# Mutations at the interface of a nanobody with ribosomal protein uL23

The target is the large ribosomal subunit protein uL23 from Chloroflexota.

Target sequence: MTAISLHDVLLRPVISEKSMAETERGNYTFAVRRDANKFEIKAAVEGAFKVTVLDVRVQSVKPKQKRRGRRTPGIVPGWRKAVVSIAPGQKIELFEAV

Starting nanobody, numbered sequentially along the chain: QVQLVESGGGLVQAGGSLRLSCAASGFTDNLDWMAWFRRAPGKEREFVAAIFLSSGRTFYTDSVKGRFTISRDHAKNTVSLQMNSLRPEDTAVYYCATRQKYELKGYWGQGTRVTVSA

Here is the predicted structure of the unmutated complex.
């Protein structure tokens, strides 16, 4: 079994007006690998951005069918969203991770 | 299916000003934000400024706050970066970037060179 690197856990930042507003509260949103647990996510963020993570909240984004009704469905794979809270006075610039 | 074209780069003395422009064309109906990044020689690309096209909300990296202003131009899907009080460390190739609301990958321009002489 191969250990997952910090680079492999964090897939991309989630950048929207909502997620950017949350950064003012110290909360940062990432798409992460589906099989990542909170410990791996915390370690990945702390390593990548040199910050202290206080909390990790995860949400699974469910797979979507490409078609509805009688047609043969295609599947858009699910993914996992993580919201990471960091120590006061620290900052992550989400656009840098683009 | 989005093309970005930057313009306005050039040579300027420290303390001077330049205005960069970025125009988006193609399938532009649902662009989410437009942003400026820069890459100085020998350094990694870094974020400079962004604007969300729907709200006009802006974001800046700390080193440019108070000196640079990103704004929407009257032309649809065109943004500008007004760069004032330029310093030699602002020397870089400046890139425009954008993303459609429902897509994960963004689009990048080819860049415009800014050189700030001492």
């Amino acid at each position: 079994m191969t250990a997952i690197s910090l680079h492999d856990v964090l897939l991309r930042p989630v950048i929207s007006e909502k997620s950017m507003a949350e950064t003012e509260r110290g909360n940062y949103t990432f798409a992460v690998r589906r099989d990542a647990n909170k410990f791996e996510i915390k370690a990945a963020v702390e390593g990548a951005f040199k910050v202290t993570v206080l909390d990790v909240r995860v949400q699974s984004v469910k797979p979507k069918q490409k078609r509805r009704g009688r047609r043969t469905p295609g599947i858009v794979p699910g993914w996992r969203k993580a919201v990471v809270s960091i120590a006061p006075g620290q900052k992550i610039e989400l656009f840098e991770a683009v | 299916q989005v093309q970005l074209v930057e313009s306005g780069g050039g040579l300027v003395q420290a303390g001077g000003s330049l205005r960069l422009s970025c125009a988006a064309s193609g399938f532009t109906d649902n662009l989410d934000w437009m942003a400026w990044f820069r890459r100085a020689p020998g350094k990694e690309r870094e974020f400079v400024a962004a604007i969300f096209l729907s709200s006009g909300r802006t974001f800046y990296t700390d080193s440019v706050k108070g000196r640079f202003t990103i704004s929407r131009d009257h032309a649809k899907n065109t943004v500008s970066l007004q760069m004032n009080s330029l310093r030699p460390e602002d020397t870089a190739v400046y890139y425009c970037a954008t993303r459609q609301k429902y897509e994960l990958k963004g689009y990048w321009g080819q860049g415009t060179r800014v050189t700030v002489s001492a």

Every structure and every effect on binding described here comes from computation, not from experiment.

## Trial 1: S55D

The mutation is S55D, and the predicted verdict is strongly destabilizing for binding. In the starting design, which serves as the template until a variant betters it, Ser55 of CDR2 forms a hydrogen bond with target Glu17. The variant cannot be placed reliably on the target. Aspartate would set one negative charge beside another, so repulsion is a likely cause.

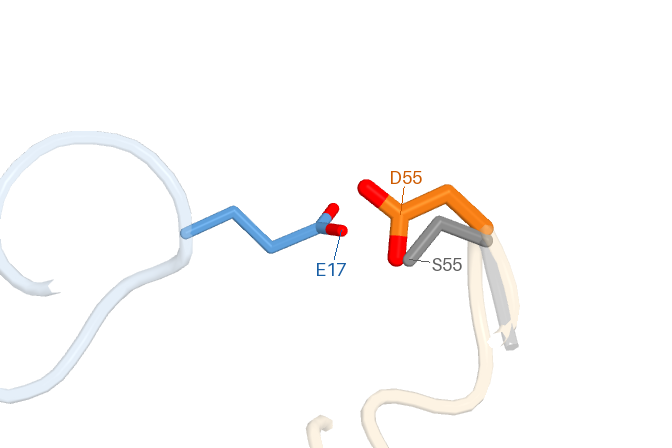
S55D laid onto the template's pose beside target Glu17, with the old side chain in gray, the new one in orange and the target in blue. In every panel, a dashed line is a polar contact in that particular model; the text counts only contacts that most of the models share.

## Trial 2: R57N

R57N is worth a look because it is predicted to impair binding. Binder Arg57, also in CDR2, makes a salt bridge with Glu24 on a target helix. The variant's pose is uncertain, but asparagine is short and neutral, and probably complements this acidic surface less well. The template keeps arginine.

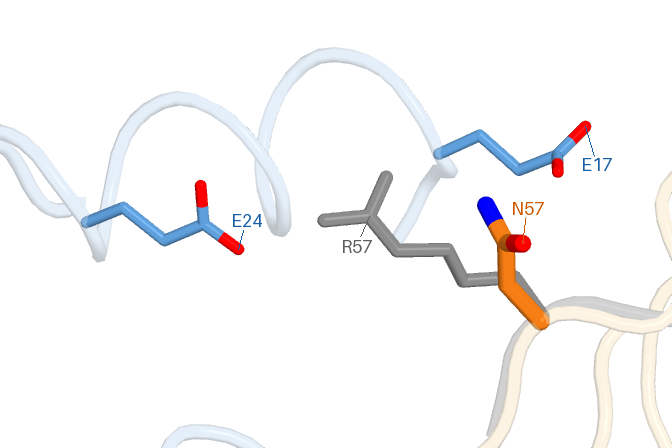
R57N laid onto the template's pose, with target Glu17 and Glu24.

## Trial 3: F52T

The binder bearing F52T falls far short of the template in predicted binding. Its CDR2 residue Phe52 ordinarily rests against target Ile15, Ser16, Glu17 and Met20, where a loop meets a helix. No dependable pose emerges with threonine, whose small, polar side chain presumably leaves much of that surface uncovered.

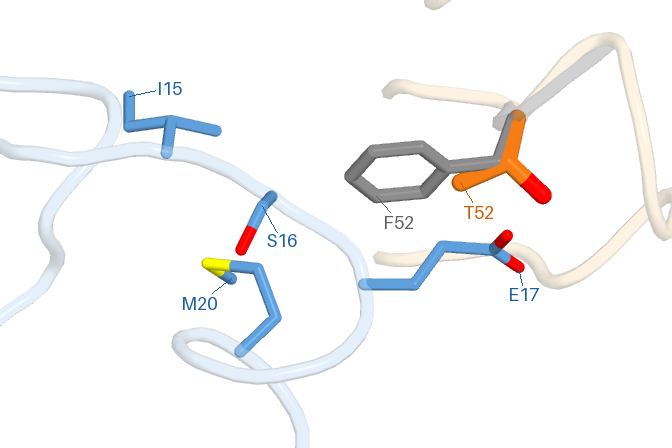
F52T laid onto the template's pose, with target Ile15, Ser16, Glu17 and Met20.

## Trial 4: F52K

The model says F52K greatly weakens the interface, and it finds no convincing arrangement of the complex. Lysine could in principle pair with target Glu17, but a flexible, charged chain seems a poor substitute for a flat ring against the target's nonpolar Ile15 and Met20.

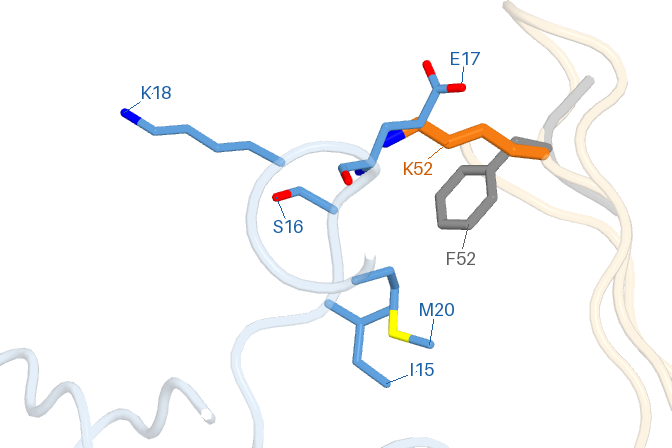
F52K laid onto the template's pose, with target Ile15, Ser16, Glu17, Lys18 and Met20.

## Trial 5: F52R

The predicted interaction of the F52R variant loses much of the template's strength. Again its contacts cannot be assigned with confidence. Arginine offers a planar group as well as a positive charge, so the result suggests that flatness alone is insufficient on the target patch around Ile15 and Met20. The binder retains Phe52.

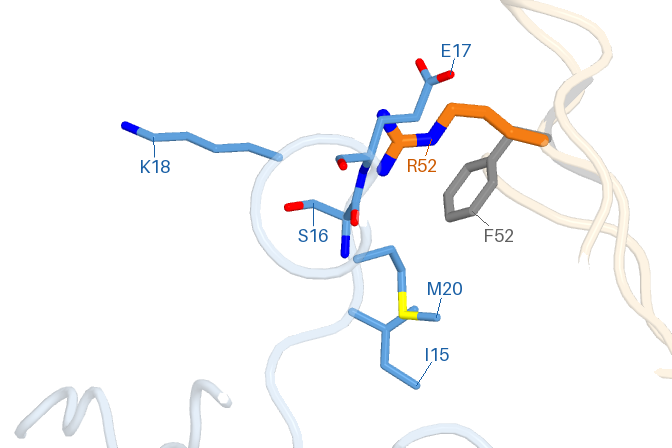
F52R laid onto the template's pose, with target Ile15, Ser16, Glu17, Lys18 and Met20.

## Trial 6: F59Y

Put simply, F59Y is expected to make this binder stick more tightly. Phe59 in CDR2 lies against target Met20, and tyrosine keeps that contact while also reaching target Phe95. Elsewhere, binder Leu104 leaves target Arg12.

Tyrosine preserves the aromatic ring and extends it by a hydroxyl, which may help it span the two target side chains. The variant becomes the template.

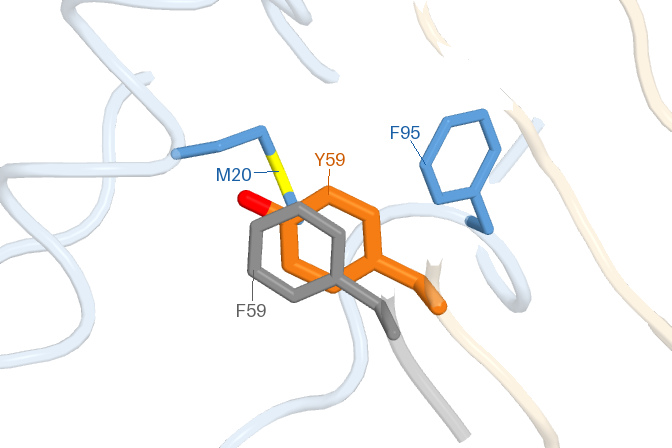
F59Y with target Met20 and Phe95.

## Trial 7: A50Y and L104W

This variant combines A50Y with L104W, and the computed verdict is strongly destabilizing for binding. In the template, Ala50 of CDR2 touches target Phe95, while Leu104 of CDR3 now touches target Ala31. The double mutant has no reliable pose. Both replacements add bulk, making crowding plausible, but the loss cannot be assigned to either alone. Neither is kept.

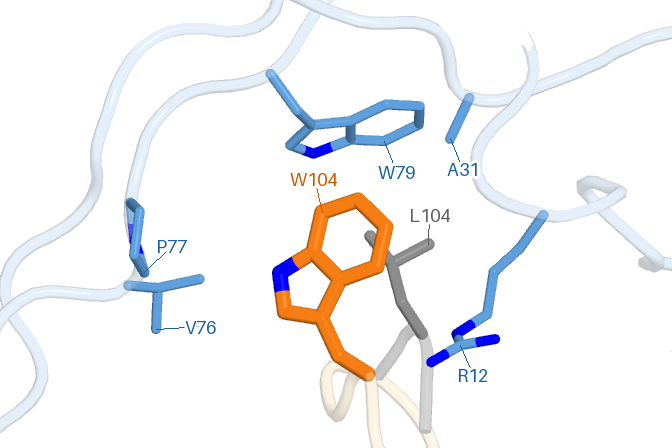
L104W laid onto the template's pose, with target Arg12, Ala31, Val76, Pro77 and Trp79.

## Trial 8: F27E

F27E is worth a look because, despite a sharp change in chemistry, it hardly moves predicted binding. Neither phenylalanine nor glutamate at this CDR1 position makes a lasting contact with the target. Elsewhere, binder Arg99 approaches the like-charged target Arg12 and binder Leu104 leaves target Ala31, with no evident net cost. The template is unchanged.

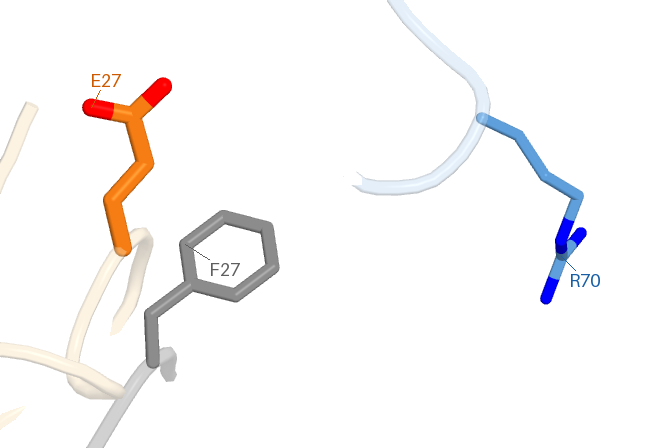
F27E with target Arg70.

## Trial 9: Q100D

The binder bearing Q100D outperforms the template in predicted binding. This CDR3 position has no steady hold on the target before or after the mutation, and the differences lie elsewhere. Binder Trp33 gains contact with target Val98, and binder Ala35 with target Phe95. Meanwhile, binder Arg99 draws near the positive charge of target Arg12, and binder Leu104 parts from target Ala31.

Aspartate may alter how CDR3 sits and so improve the nonpolar packing nearby, though the contacts do not establish a mechanism. Q100D joins F59Y in the template.

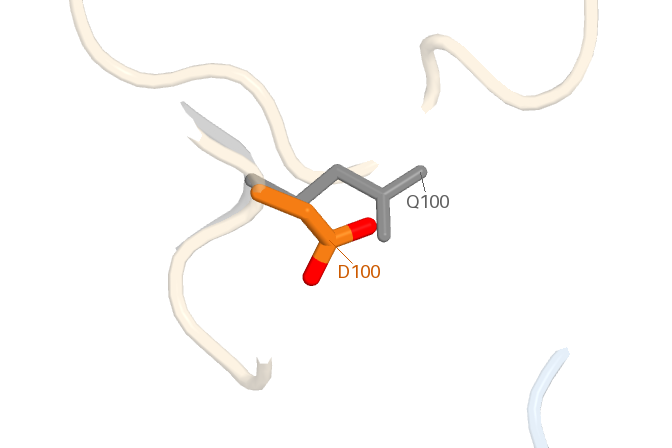
Q100D with the earlier binder laid onto the new pose and no target residue close enough to draw.

## Trial 10: R57K and K101E

The model says R57K and K101E together leave the interface about as strong as before. The salt bridge from binder Arg57 to target Glu24 disappears, and Lys57 only grazes target Glu17. In CDR3, position 101 makes no persistent target contact with either charge. The two mutations could each be neutral or could offset one another, and the pair is not adopted.

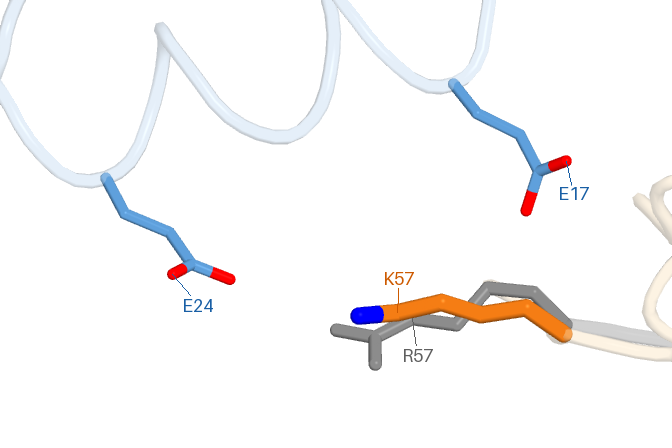
R57K in the double mutant, with target Glu17 and Glu24.

## Trial 11: R57K

The interaction made by the variant with R57K alone keeps roughly the template's predicted strength. Lysine again gives up the bridge to target Glu24 and merely brushes target Glu17. Since lysine is tolerated where asparagine is not, a positive charge near these glutamates may matter more than one particular salt bridge. The result also implies that K101E does little in the preceding pair. The template keeps Arg57.

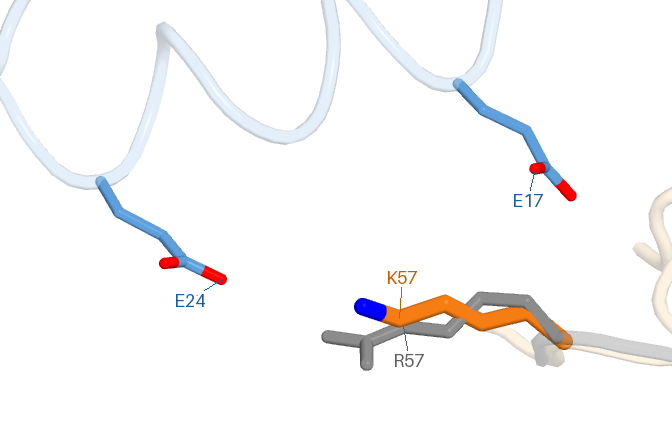
R57K alone, with target Glu17 and Glu24.

## Trial 12: W33E

Put simply, W33E is predicted to make the binder stick far less tightly. Trp33 in CDR1 lies against target Ile15, Phe95 and Val98, whereas glutamate scarcely reaches Ile15. The pose shifts, separating binder Ala35, Phe47 and Arg99 from target Phe95, Glu93 and Arg12, respectively.

Binder Glu103 gains a salt bridge to target Lys66, and binder Leu104 a backbone hydrogen bond to target Arg12. These polar contacts apparently cannot repay the loss of a broad ring on a hydrophobic cluster. Tryptophan stays.

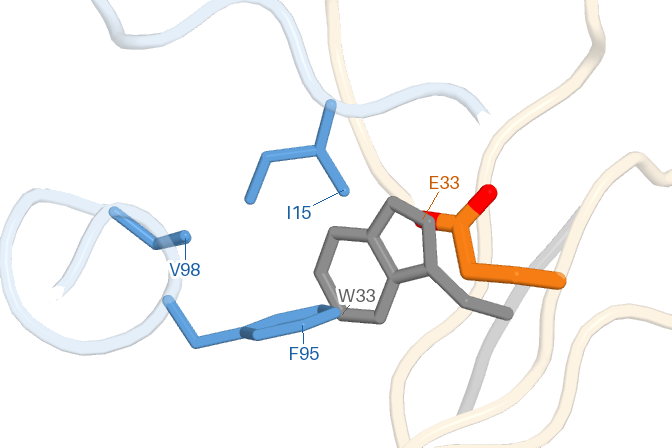
W33E with target Ile15, Phe95 and Val98.

## Trial 13: F52V

The change is F52V, and the predicted verdict is strongly destabilizing for binding. No trustworthy pose replaces the one in which binder Phe52 covers target Ile15, Ser16, Glu17 and Met20. Valine resembles threonine in shape but lacks its hydroxyl, so their shared result points to lost size and shape more than to polarity.

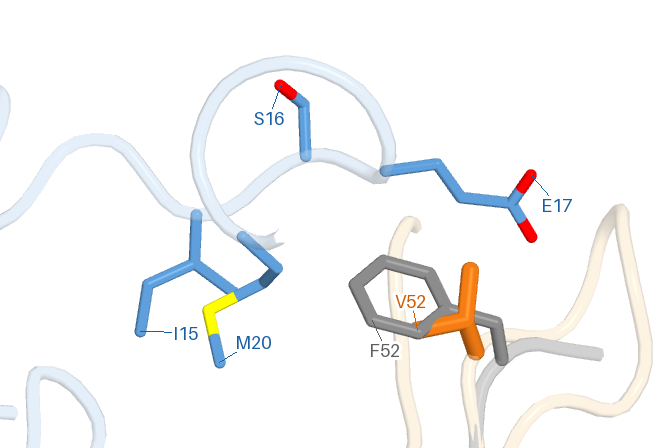
F52V laid onto the template's pose, with target Ile15, Ser16, Glu17 and Met20.

## Trial 14: D29I

D29I is of interest because it trades a charge for a hydrophobic group with little change in predicted binding. Neither residue at this CDR1 position engages the target consistently, and added nonpolar surface presumably helps only where it has a partner. The template keeps Asp29.

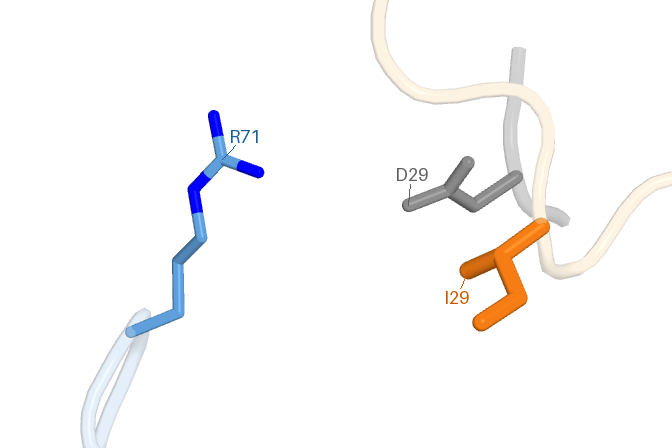
D29I with target Arg71.

## Trial 15: F52L

The binder bearing F52L underperforms the template by a wide margin in the prediction, and its placement on the target is unresolved. Leucine is hydrophobic and nearer to phenylalanine in size than valine is, yet it still cannot stand in for the ring. The target surface from Ile15 to Met20 appears to need a face that is broad, flat and nonpolar all at once.

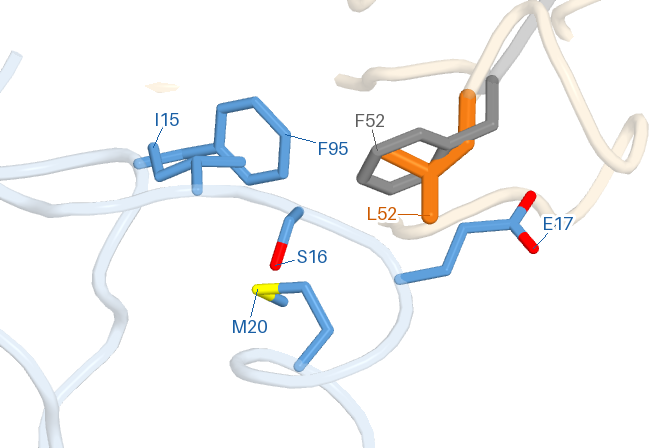
F52L laid onto the template's pose, with target Ile15, Ser16, Glu17, Met20 and Phe95.

## Trial 16: K101E and Y102I

The model says K101E and Y102I together strengthen the interface. In CDR3, Tyr102 rests on target Lys66 and Val76, both in strands, while Ile102 keeps only the Lys66 contact. Binder Glu101 lightly touches target Ile15, where Lys101 has no regular partner.

Elsewhere, binder Arg99 gains a hydrogen bond to the backbone of target Pro13 and moves away from the like charge of target Arg12. Binder Asp62 recovers a salt bridge to target Lys91 that is also seen in the starting design. Against this, binder Ala35 and Phe37 lose touch with target Phe95 and Val98, respectively.

Better polar pairing across the interface may explain the gain. The earlier neutrality of K101E hints at a role for Y102I, but that mutation is not tested alone, so the credit belongs to the pair. Both enter the template.

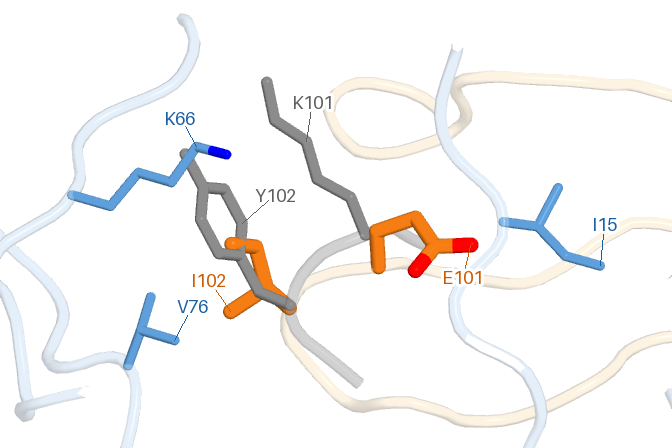
K101E and Y102I with target Ile15, Lys66 and Val76.

## Trial 17: A50W

The modelled interaction of the A50W variant loses strength against the template. Binder Ala50 touches only target Phe95, while tryptophan also reaches target Ile15 and Val98. Binder Phe37 and Tyr59 pick up contacts with target Val98 and Phe95, respectively.

However, binder Trp33 loses target Ile15 and Phe95, binder Phe37 also loses Phe95, and binder Arg99 returns toward target Arg12. The new ring seems to compete for a surface that its neighbors already cover well. Alanine is retained.

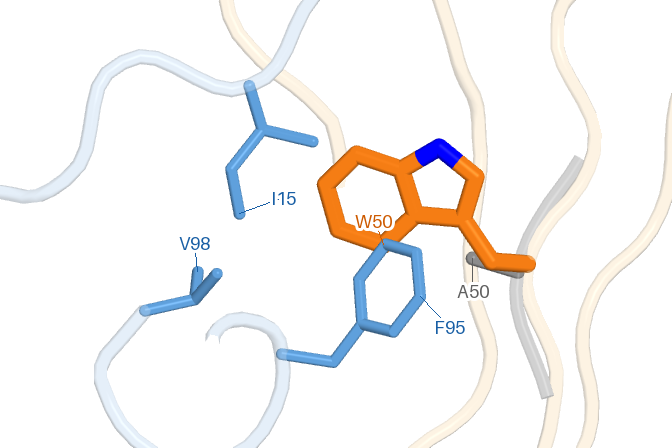
A50W with target Ile15, Phe95 and Val98.

## Trial 18: L104I

Put simply, L104I is expected to leave the binder sticking much as before. In the current template, Leu104 of CDR3 lies against target Arg12, and isoleucine does the same. The two side chains match in size and nonpolar character, and this contact seems indifferent to their branching. Leucine stays.

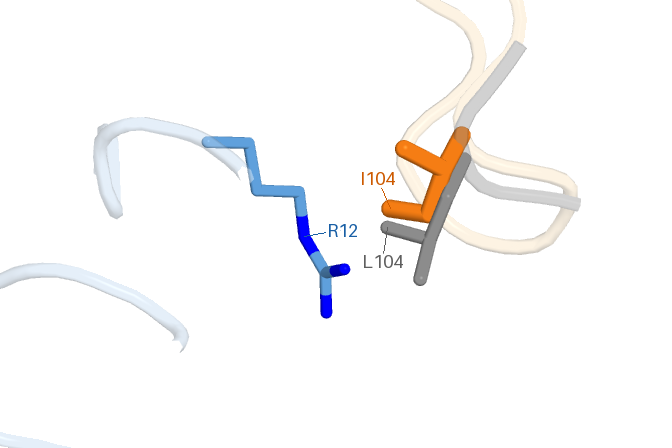
L104I with target Arg12.

## Trial 19: N30R and R57Y

The mutations are N30R and R57Y, and the computed verdict is destabilizing for binding. Position 30 in CDR1 makes no stable target contact in either form. At binder position 57, the salt bridge to target Glu24 gives way to a tyrosine resting on target Glu17. Loss of the positive charge there would fit the asparagine and lysine results, although a contribution from N30R cannot be excluded. Neither is kept.

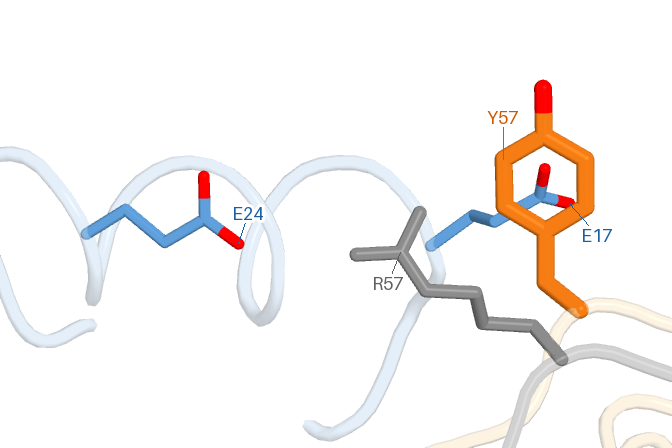
R57Y with target Glu17 and Glu24.

## The resulting design and what uL23 wants from a binder

The best design is the template established in trial 16. It carries F59Y, Q100D, K101E and Y102I, has a confidently modelled interface, and is predicted to bind far better than the starting nanobody.

Final sequence: QVQLVESGGGLVQAGGSLRLSCAASGFTDNLDWMAWFRRAPGKEREFVAAIFLSSGRTYYTDSVKGRFTISRDHAKNTVSLQMNSLRPEDTAVYYCATRDEIELKGYWGQGTRVTVSA

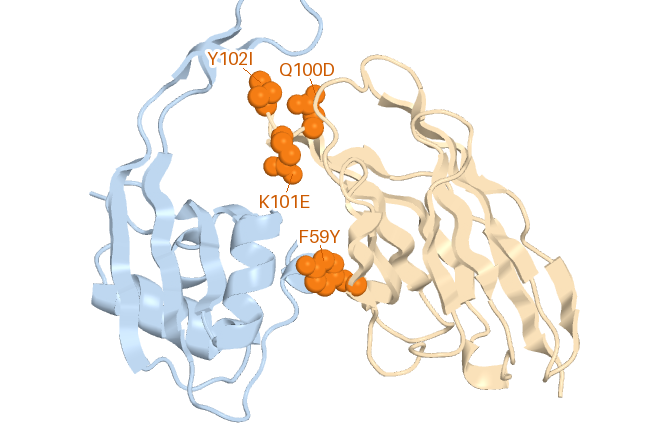
The whole final complex, with the target in pale blue, the binder in pale orange and the side chains that differ from the start as orange spheres.

The predictions favor an aromatic surface over the target's Ile15, Met20, Phe95 and Val98. Binder Trp33 and Phe52 are central to it, and tyrosine is preferred to phenylalanine at position 59. Framework Phe37 and Phe47 also meet target Phe95, with Phe47 adding a backbone hydrogen bond to target Glu96, though neither is tested by mutation. Among these rings, position 50 does best as a small alanine.

Around that core, the predictions favor a neutral hydrogen-bonding serine at binder position 55, facing target Glu17, and arginine or lysine at 57, near target Glu17 and Glu24. In CDR3 they favor Asp100 and the pairing of Glu101 with Ile102, apparently through effects on other contacts. The best model links binder Arg99 to the backbone of target Pro13, and binder Asp62 to target Lys91. Binder positions 27, 29 and 104 accept the single mutations tried without benefit.

The predictions disfavor replacing the ring at binder position 52 with a smaller or charged side chain, placing an acid at 33 or 55, removing the positive charge at 57, and crowding position 50 with a large ring, even one that makes new contacts of its own.